Shaping a nanobody against a Bacillus 5'-nucleotidase

A single glutamate stands out in this site, the only acidic residue in a patch that also holds three lysines and several hydrophobic side chains. The target is a 5'-nucleotidase from the Bacillus cereus group, possibly just one domain of it. All the structures and binding outcomes here were predicted by computer, and none was measured.

The target sequence: MHNWKVTGVDTHSSEHKAVVDLVNKGILEIPKTEDGKYTNIASINTKDAITKEEIVALSQKVNINPNQFNHVKTKGEFYKKLNKIIEKM

The starting nanobody: DVQLQASGGGSVQAGGSLRLSCVASQNVEDFPLMGWYRQVPGSQRERVALIMKNSIKYAGSVEGRFTISRDNAKNSIYLQMNNLKPEDSAVYYCRAIRGGQYWGQGTQVTVSS

Computed backbone of the complex, before any changes:
């Protein structure tokens, strides 16, 4: 079983909830850990910059115009907005 | 291109049951989002039930009475509709989303008093 966690925010934040929700929905994939490394825990850091590639890839996966994300800068901002749009689908 | 075939509609008396089926031309497990919607003439389509990998959502008006499910072996999703009410009368459509969106043809459900 792969261990993973959300970093950059506390467990009560809306960004943490959005990441967990997107993984549970199967929209966002759980990061993989390298085999053979005892101490590695895969993580999604909400403070990391979001790339245009990820915005386009996930937006297209669920048929959302990527232009709705022109103002987001971090993974946390992106995942929170993406999850909110999916919830209204 | 994805094709969806909805079936199972019909006429029933209030309190009755129907089971809708939607067969996809591709594996249903490959769609991040599939669901059932319904439309009454003069209104927009409204969401009835949505199924994702580990998440199911229902409209409040059908929760506890309707059950969405997926059968990957048959490339199908279903809507089991129990304790039907006249207000459930509508054309029901299945929907799938992956890169684009796809709609099945409607199947009519008519619930009489």
């Amino acid at each position: 079983m792969h261990n993973w966690k959300v970093t950059g925010v506390d467990t009560h934040s809306s960004e943490h909830k959005a990441v967990v929700d997107l993984v549970n929905k199967g929209i966002l994939e759980i990061p993989k850990t390298e085999d053979g490394k005892y101490t590695n825990i895969a993580s999604i850091n909400t403070k990391d910059a979001i790339t245009k590639e990820e915005i386009v890839a996930l937006s297209q996966k669920v048929n959302i115009n990527p232009n709705q994300f022109n103002h987001v800068k971090t993974k946390g901002e992106f995942y929170k907005k993406l999850n909110k749009i999916i919830e209204k689908m | 291109d994805v094709q969806l075939q909805a079936s199972g509609g019909g006429s029933v008396q209030a309190g009755g049951s129907l089971r809708l089926s939607c067969v996809a031309s591709q594996n249903v497990e490959d769609f991040p989002l599939m669901g059932w919607y319904r439309q009454v003439p003069g209104s927009q389509r409204e969401r009835v039930a949505l199924i994702m990998k580990n998440s199911i959502k229902y409209a409040g008006s059908v929760e506890g009475r309707f059950t969405i499910s997926r059968d990957n072996a048959k490339n199908s999703i279903y809507l089991q509709m129990n304790n039907l009410k006249p207000e459930d009368s509508a054309v029901y459509y299945c929907r799938a989303i992956r890169g684009g969106q796809y709609w099945g043809q409607g199947t009519q459900v008519t619930v009489s008093s």

Numbering runs sequentially along each chain, without an antibody scheme. That glutamate, the target's Glu87, began in a salt bridge with binder Lys57, while the binder's framework Arg47 hydrogen-bonded to the backbone of target Glu87 and Met89. The binder's CDR2 loop lay along target Asn24 to Gly26, CDR3 met Gln60 to Asn63, and CDR1 reached Lys61 and Met89. A script chose the changes, and each round was built on and compared with the current lead, initially this design.

The first round combined Pro32Ala, Lys53Arg and Arg98Leu. Pro32 had rested on target Lys61, Arg98 had grazed it, and Lys53 had lain against target Gly26, sharing a backbone hydrogen bond with Lys25. The modelled interaction got weaker. All three replacements kept those contacts, but binder Leu33 left target Met89, a possible cost that could not be traced to one change.

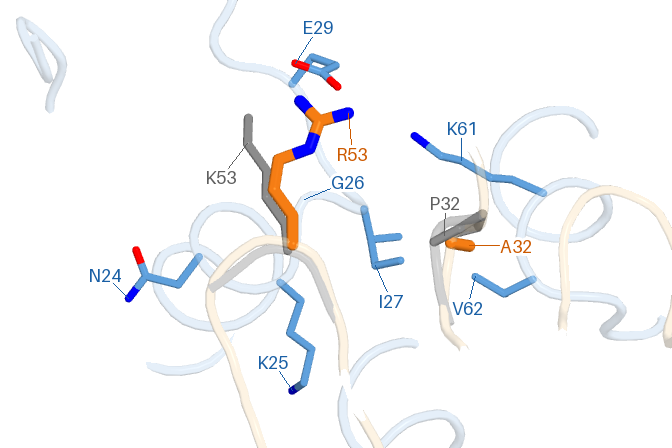
Lys53Arg and Pro32Ala near target Lys25, Gly26 and Lys61, with old side chains in gray, new ones in orange and target residues in blue. Each close-up shows one of several predicted models, with close polar atoms joined by dashes; the text follows the consensus of the predictions, so the two can differ.

Next came Leu33Tyr, Met52Tyr and Lys53Glu, replacing residues that sat against target Met89, Lys25 and Gly26, respectively. The result was a weaker modelled interaction, with no reliable placement of the nanobody. Two bulky rings or the reversed charge could have been responsible.

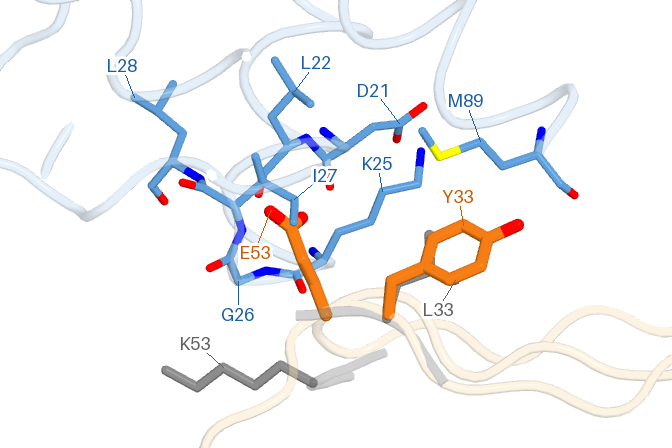
Leu33Tyr and Lys53Glu, laid onto the earlier design's pose, near target Lys25, Gly26 and Met89.

Round three made only Lys53Tyr, where CDR2 met target Lys25 and Gly26. The modelled interaction became much weaker, and the pose uncertain. Since arginine had kept the local contacts, this position may prefer a flexible, positive side chain, even though its hydrogen bond came from the backbone.

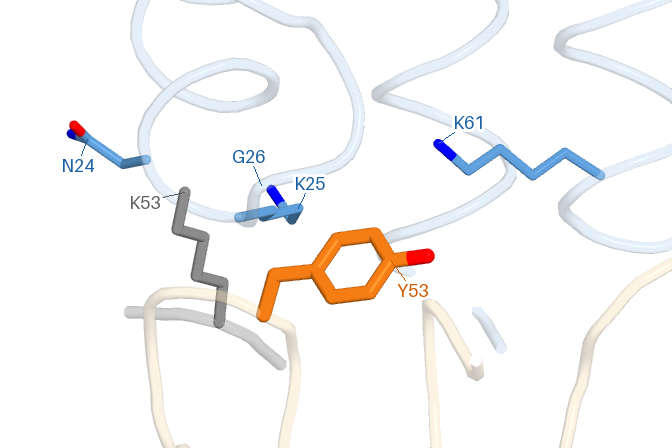
Lys53Tyr beside target Asn24, Lys25 and Gly26.

Lys57His, Gly99Thr and Gln101His followed together. Lys57 had held the salt bridge to target Glu87, Gly99 had made backbone hydrogen bonds with target Gln60 and Lys61, and Gln101 had brushed target Asn63. This weakened the modelled interaction sharply and left no dependable pose. Histidine, shorter and mostly neutral, would be a poor salt-bridge partner, though that change was not isolated.

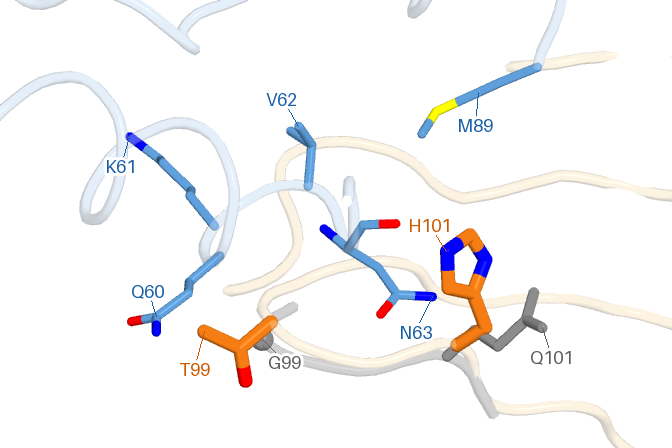
Gly99Thr and Gln101His, laid onto the earlier design's pose, near target Gln60, Lys61 and Asn63.

Round five brought Leu33Met, Asn54Ser and Ile97Thr, at residues nestled against target Met89, Asn24 and Val62, in that order. The modelled interaction was far weaker, and the complex could not be placed with confidence. Putting polar threonine against a valine may have cost hydrophobic contact, but the other changes were also suspects.

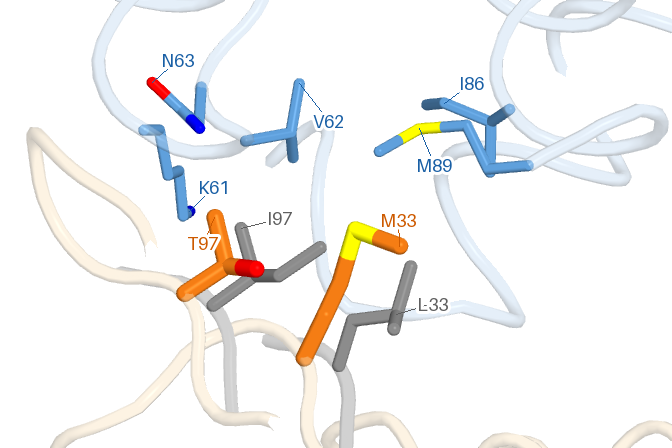
Ile97Thr and Leu33Met near target Val62 and Met89.

Asn54Ser was then tried alone. The asparagine had both leaned on target Asn24 and hydrogen-bonded to it, backbone to backbone. A weaker modelled interaction followed, without a trustworthy pose. Serine may offer too little surface, or may not support the turn of CDR2 as asparagine does.

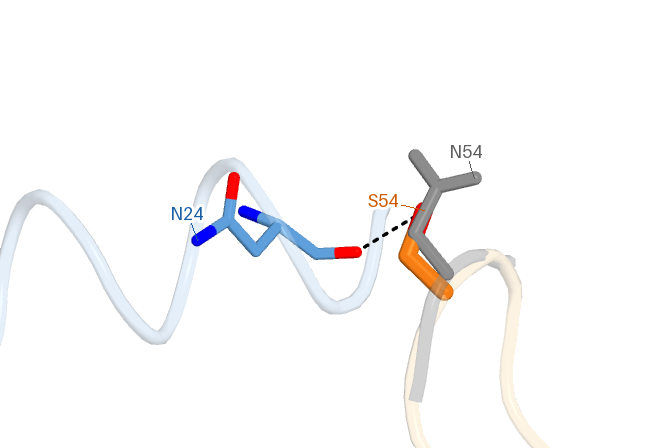
Asn54Ser beside target Asn24.

In round seven, Gly99Arg added a long side chain where the CDR3 backbone bonded to target Gln60 and Lys61. The modelled interaction stayed about the same. Arginine kept the backbone bond to Gln60 and added another hydrogen bond to that residue, but lost the one to Lys61, perhaps an even trade.

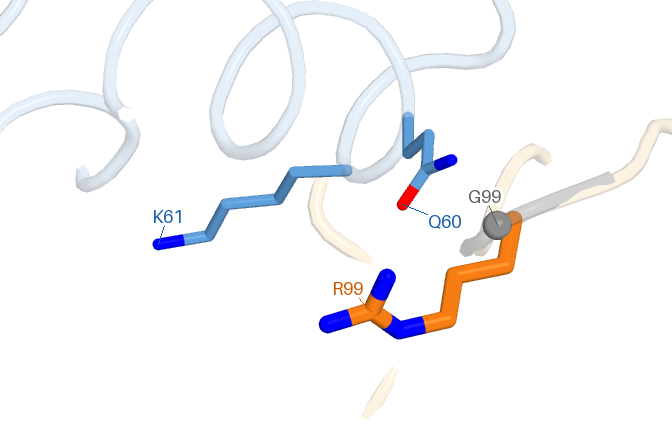
Gly99Arg near target Gln60 and Lys61.

Pro32Ile altered the CDR1 residue resting on target Lys61. It made little difference to the modelled interaction. Isoleucine reached target Ile27 as well, but binder Gly99 lost its bond to target Gln60, which may have cancelled the gain.

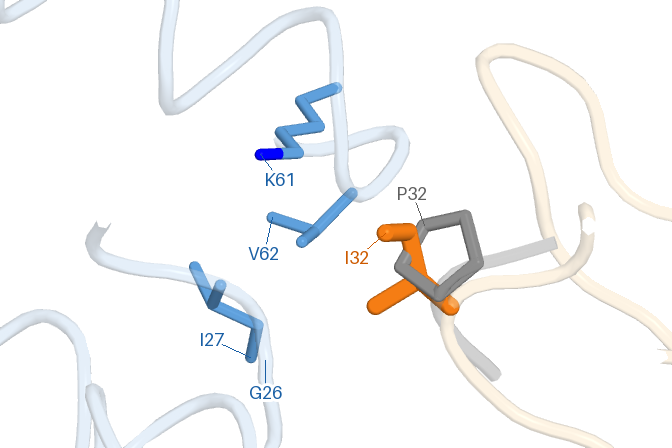
Pro32Ile near target Ile27 and Lys61.

Round nine joined Pro32Tyr, Asn54Gln and Arg98Asp. Pro32 and Arg98 had touched target Lys61, the latter only lightly, and Asn54 had held target Asn24. The modelled interaction weakened, and no convincing pose emerged. Losing Asn54 had already been costly alone, but any of the three could have contributed.

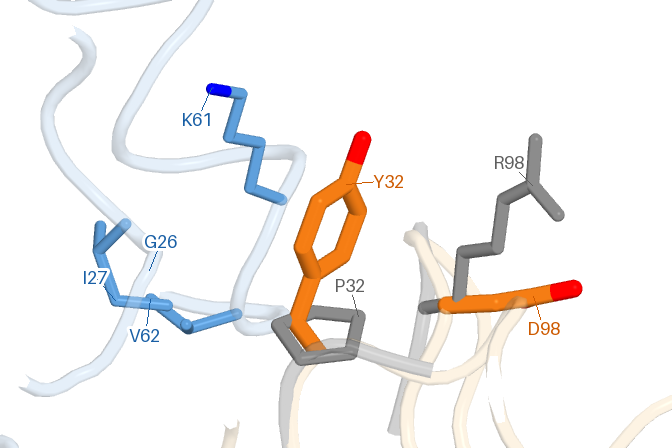
Pro32Tyr and Arg98Asp near target Ile27, Lys61 and Val62.

Ile97Leu moved just one branch of the CDR3 side chain lying on target Val62. The modelled interaction came out much weaker, with the placement in doubt. Leucine is about as large and hydrophobic as isoleucine, so shape probably mattered, although threonine's branching had not sufficed in the earlier combination.

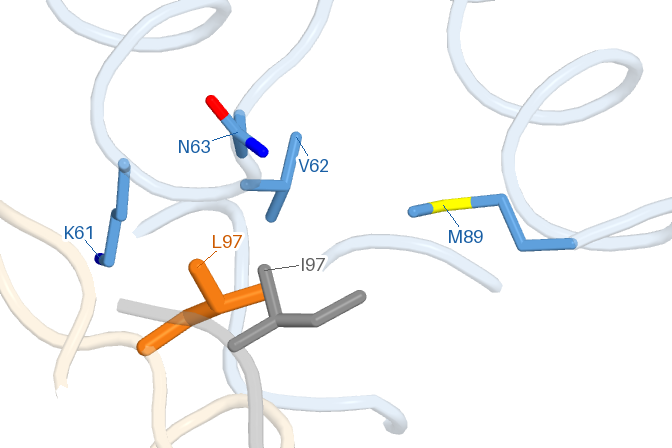
Ile97Leu beside target Val62, Asn63 and Met89.

Round eleven took Gly99Thr by itself, again at the backbone bonds to target Gln60 and Lys61. The modelled interaction got stronger, and this variant became the current lead. Threonine gave up those bonds and only skimmed the target, but binder Arg98 gained a backbone hydrogen bond with target Asn63, and binder Pro32 reached target Ile27. The benefit seemed to come from a resettling of the loops.

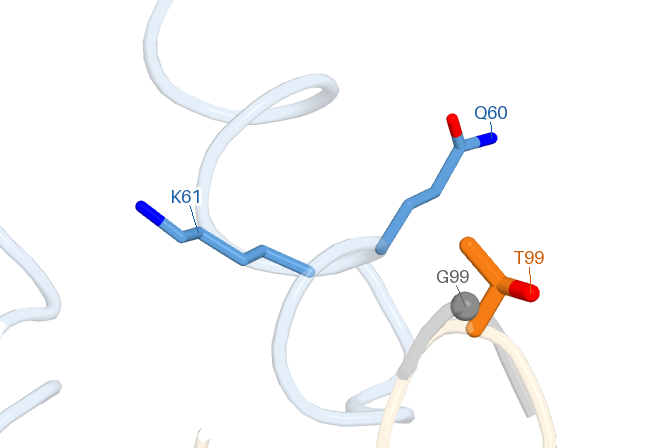
Gly99Thr near target Gln60 and Lys61.

On that design, Pro32Tyr replaced a proline now tucked against target Ile27, Lys61 and Val62. The modelled interaction turned far weaker, and the pose became unreliable. In this arrangement there may have been no room for a large ring.

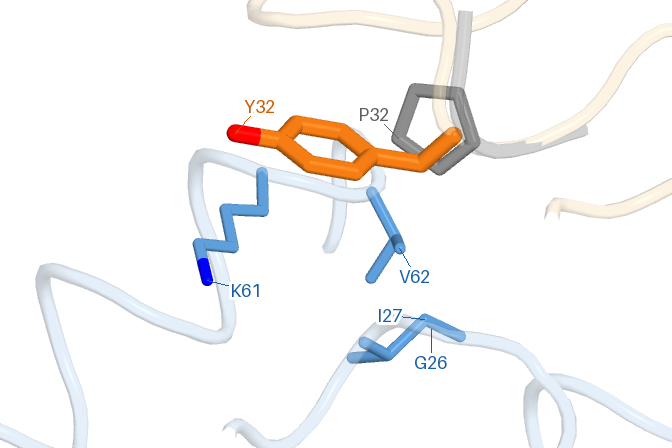
Pro32Tyr near target Ile27, Lys61 and Val62.

Leu50Phe, Lys53Leu and Gly100Arg made up round thirteen. Leu50 had grazed target Ile86 and Met89, Lys53 had met target Lys25 and Gly26, and Gly100 had brushed target Asn63. They gave a much weaker modelled interaction and no settled pose. That fitted a preference for positive charge at binder position 53, without proving it.

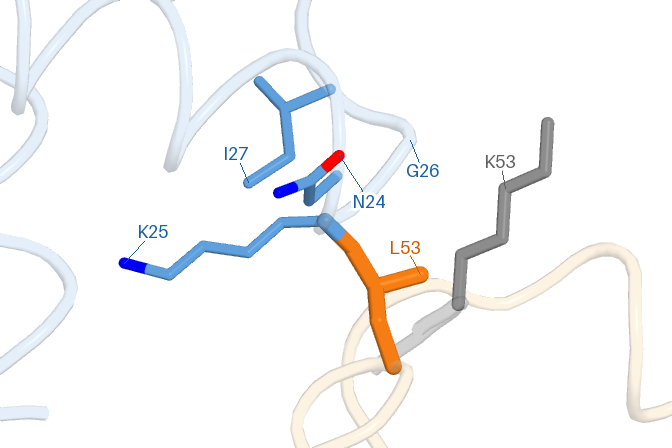
Lys53Leu beside target Lys25, Gly26 and Ile27.

Leu50Arg then put a charge in place of that CDR2 leucine, with its faint contacts to target Ile86 and Met89. The modelled interaction grew much stronger, making this the current lead. Arg50 formed a second salt bridge to target Glu87, and binder Met52 gained contact with target Ile27 and Ile86. Those gains apparently outweighed both the like charge of nearby target Lys25 and a loosening of binder Pro32.

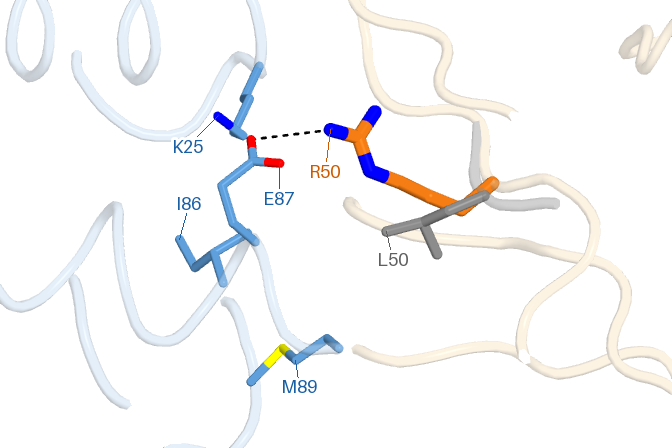
Leu50Arg among target Lys25, Ile86, Glu87 and Met89.

Round fifteen tried Thr99Tyr, where threonine lightly touched target Gln60, Lys61 and Asn63. The strength of the modelled interaction hardly moved. Tyrosine lay against Gln60 and Lys61 and restored the backbone bond to Lys61, while binder Pro32 settled back onto Lys61 and Val62. Losing the bond from binder Arg98 to target Asn63 may have offset this.

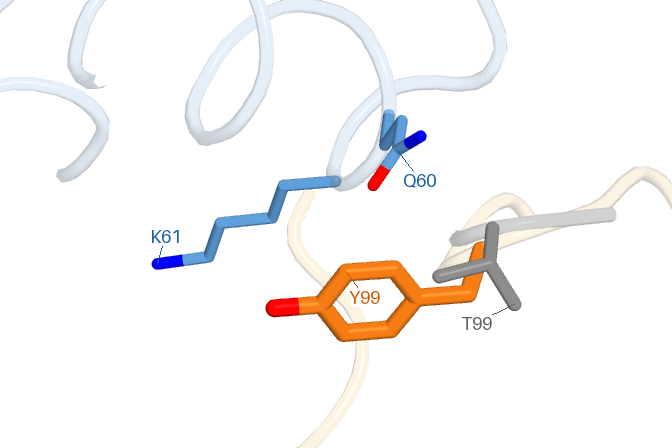
Thr99Tyr near target Gln60 and Lys61.

Pro32Tyr returned on the Arg50 lead, whose proline only skimmed target Lys25, Ile27, Lys61 and Val62. The modelled interaction was essentially unchanged. The ring fitted against Ile27 and Lys61, while binder Leu33 let go of target Met89 and binder Arg98 of target Asn63. The looser seating of CDR1 had probably made room that was missing in round twelve.

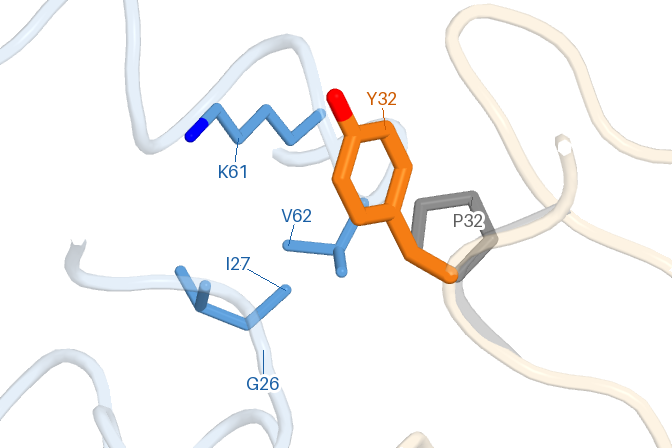
Pro32Tyr near target Gly26, Ile27, Lys61 and Val62.

Arg50Phe exchanged the arginine paired with target Glu87, close to Lys25, for an aromatic ring. A far weaker modelled interaction resulted. Phenylalanine found target Met89 and the CDR1 contacts shifted, but the salt bridge vanished, along with binder Met52's hold on target Ile27 and Ile86. Charge evidently served this position better than hydrophobic bulk.

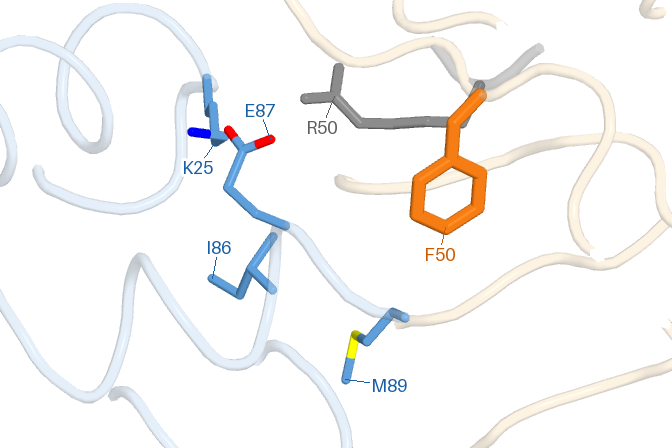
Arg50Phe among target Lys25, Ile86, Glu87 and Met89.

Round eighteen made Arg95Phe at the base of CDR3, where arginine only just reached target Met89. The modelled interaction got weaker. Phenylalanine found no lasting contact, and although binder Pro32 gained target Val62, the binder's framework Tyr37 came off Met89. Arg95 may have helped indirectly, by supporting its neighbours.

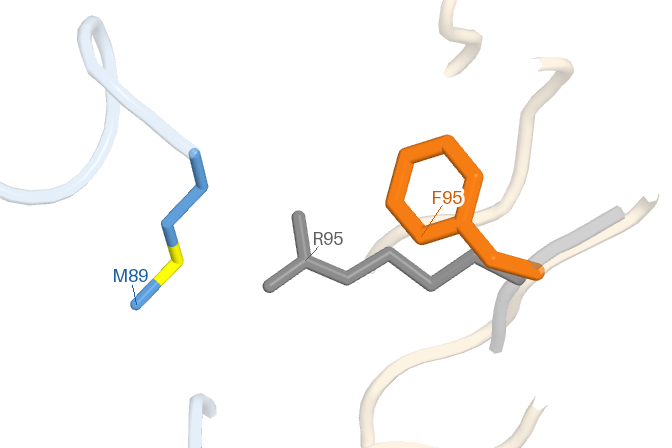
Arg95Phe near target Met89.

Round nineteen combined Pro32Tyr, Thr99Tyr and Gly100Ser. All three old residues had made only glancing contacts, Pro32 around target Ile27 and Lys61, Thr99 around Gln60 and Lys61, and Gly100 at Asn63. The modelled interaction became stronger, and the variant took over as the current lead. Tyr32 pressed on target Ile27 and Lys61, while Tyr99 covered Gln60 and Lys61 and bonded to the Lys61 backbone. Ser100 still only brushed Asn63, and binder Leu33 and Arg98 lost their holds on target Met89 and Asn63. Neither tyrosine had helped alone and the serine was never isolated, so the credit belonged to the combination.

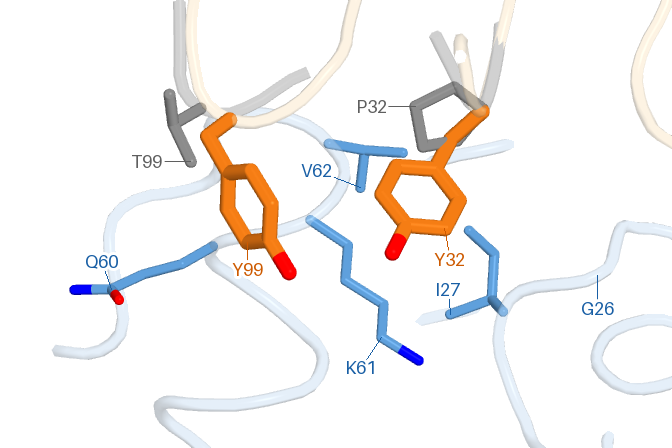
Pro32Tyr and Thr99Tyr near target Ile27, Gln60, Lys61 and Val62.

That design was the best overall, with a confidently predicted interface and a far stronger modelled interaction than the start. It carried Pro32Tyr, Leu50Arg, Gly99Tyr and Gly100Ser.

The final sequence: DVQLQASGGGSVQAGGSLRLSCVASQNVEDFYLMGWYRQVPGSQRERVARIMKNSIKYAGSVEGRFTISRDNAKNSIYLQMNNLKPEDSAVYYCRAIRYSQYWGQGTQVTVSS

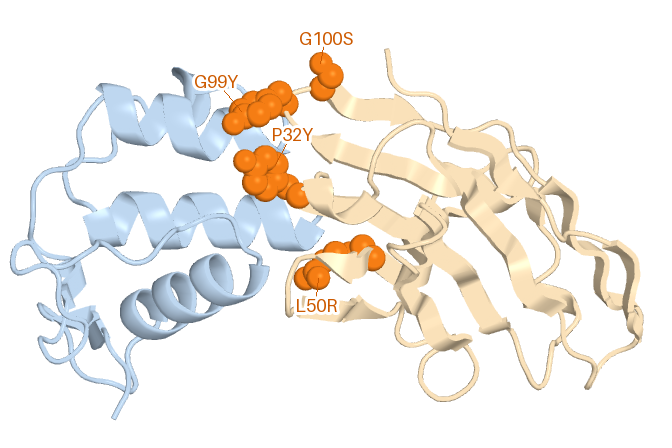
The whole final complex, with the target in pale blue, the binder in pale orange and side chains that differ from the start as orange spheres.

What the predictions favored, above all, was positive charge around target Glu87, supplied by binder Arg50 and Lys57, with Arg47 bonding to the nearby target backbone. They favored a CDR2 that lay along target Asn24 to Gly26, with lysine at 53, asparagine at 54, and Met52 spanning target Lys25, Ile27 and Ile86. Target Val62 was best served by isoleucine at binder position 97, and target Met89 by Tyr37, with Arg95 left in place. Tyrosines at binder positions 32 and 99 suited the surface around target Lys61 when they came together, alongside Arg50 and Ser100.

The predictions argued against a hydrophobic residue at binder position 50, an aromatic ring at 53 or 95, serine at 54, and even leucine at 97. They also warned against a large ring at 32 while that position was tightly seated, so a bulky side chain was best judged against the room its neighbours left.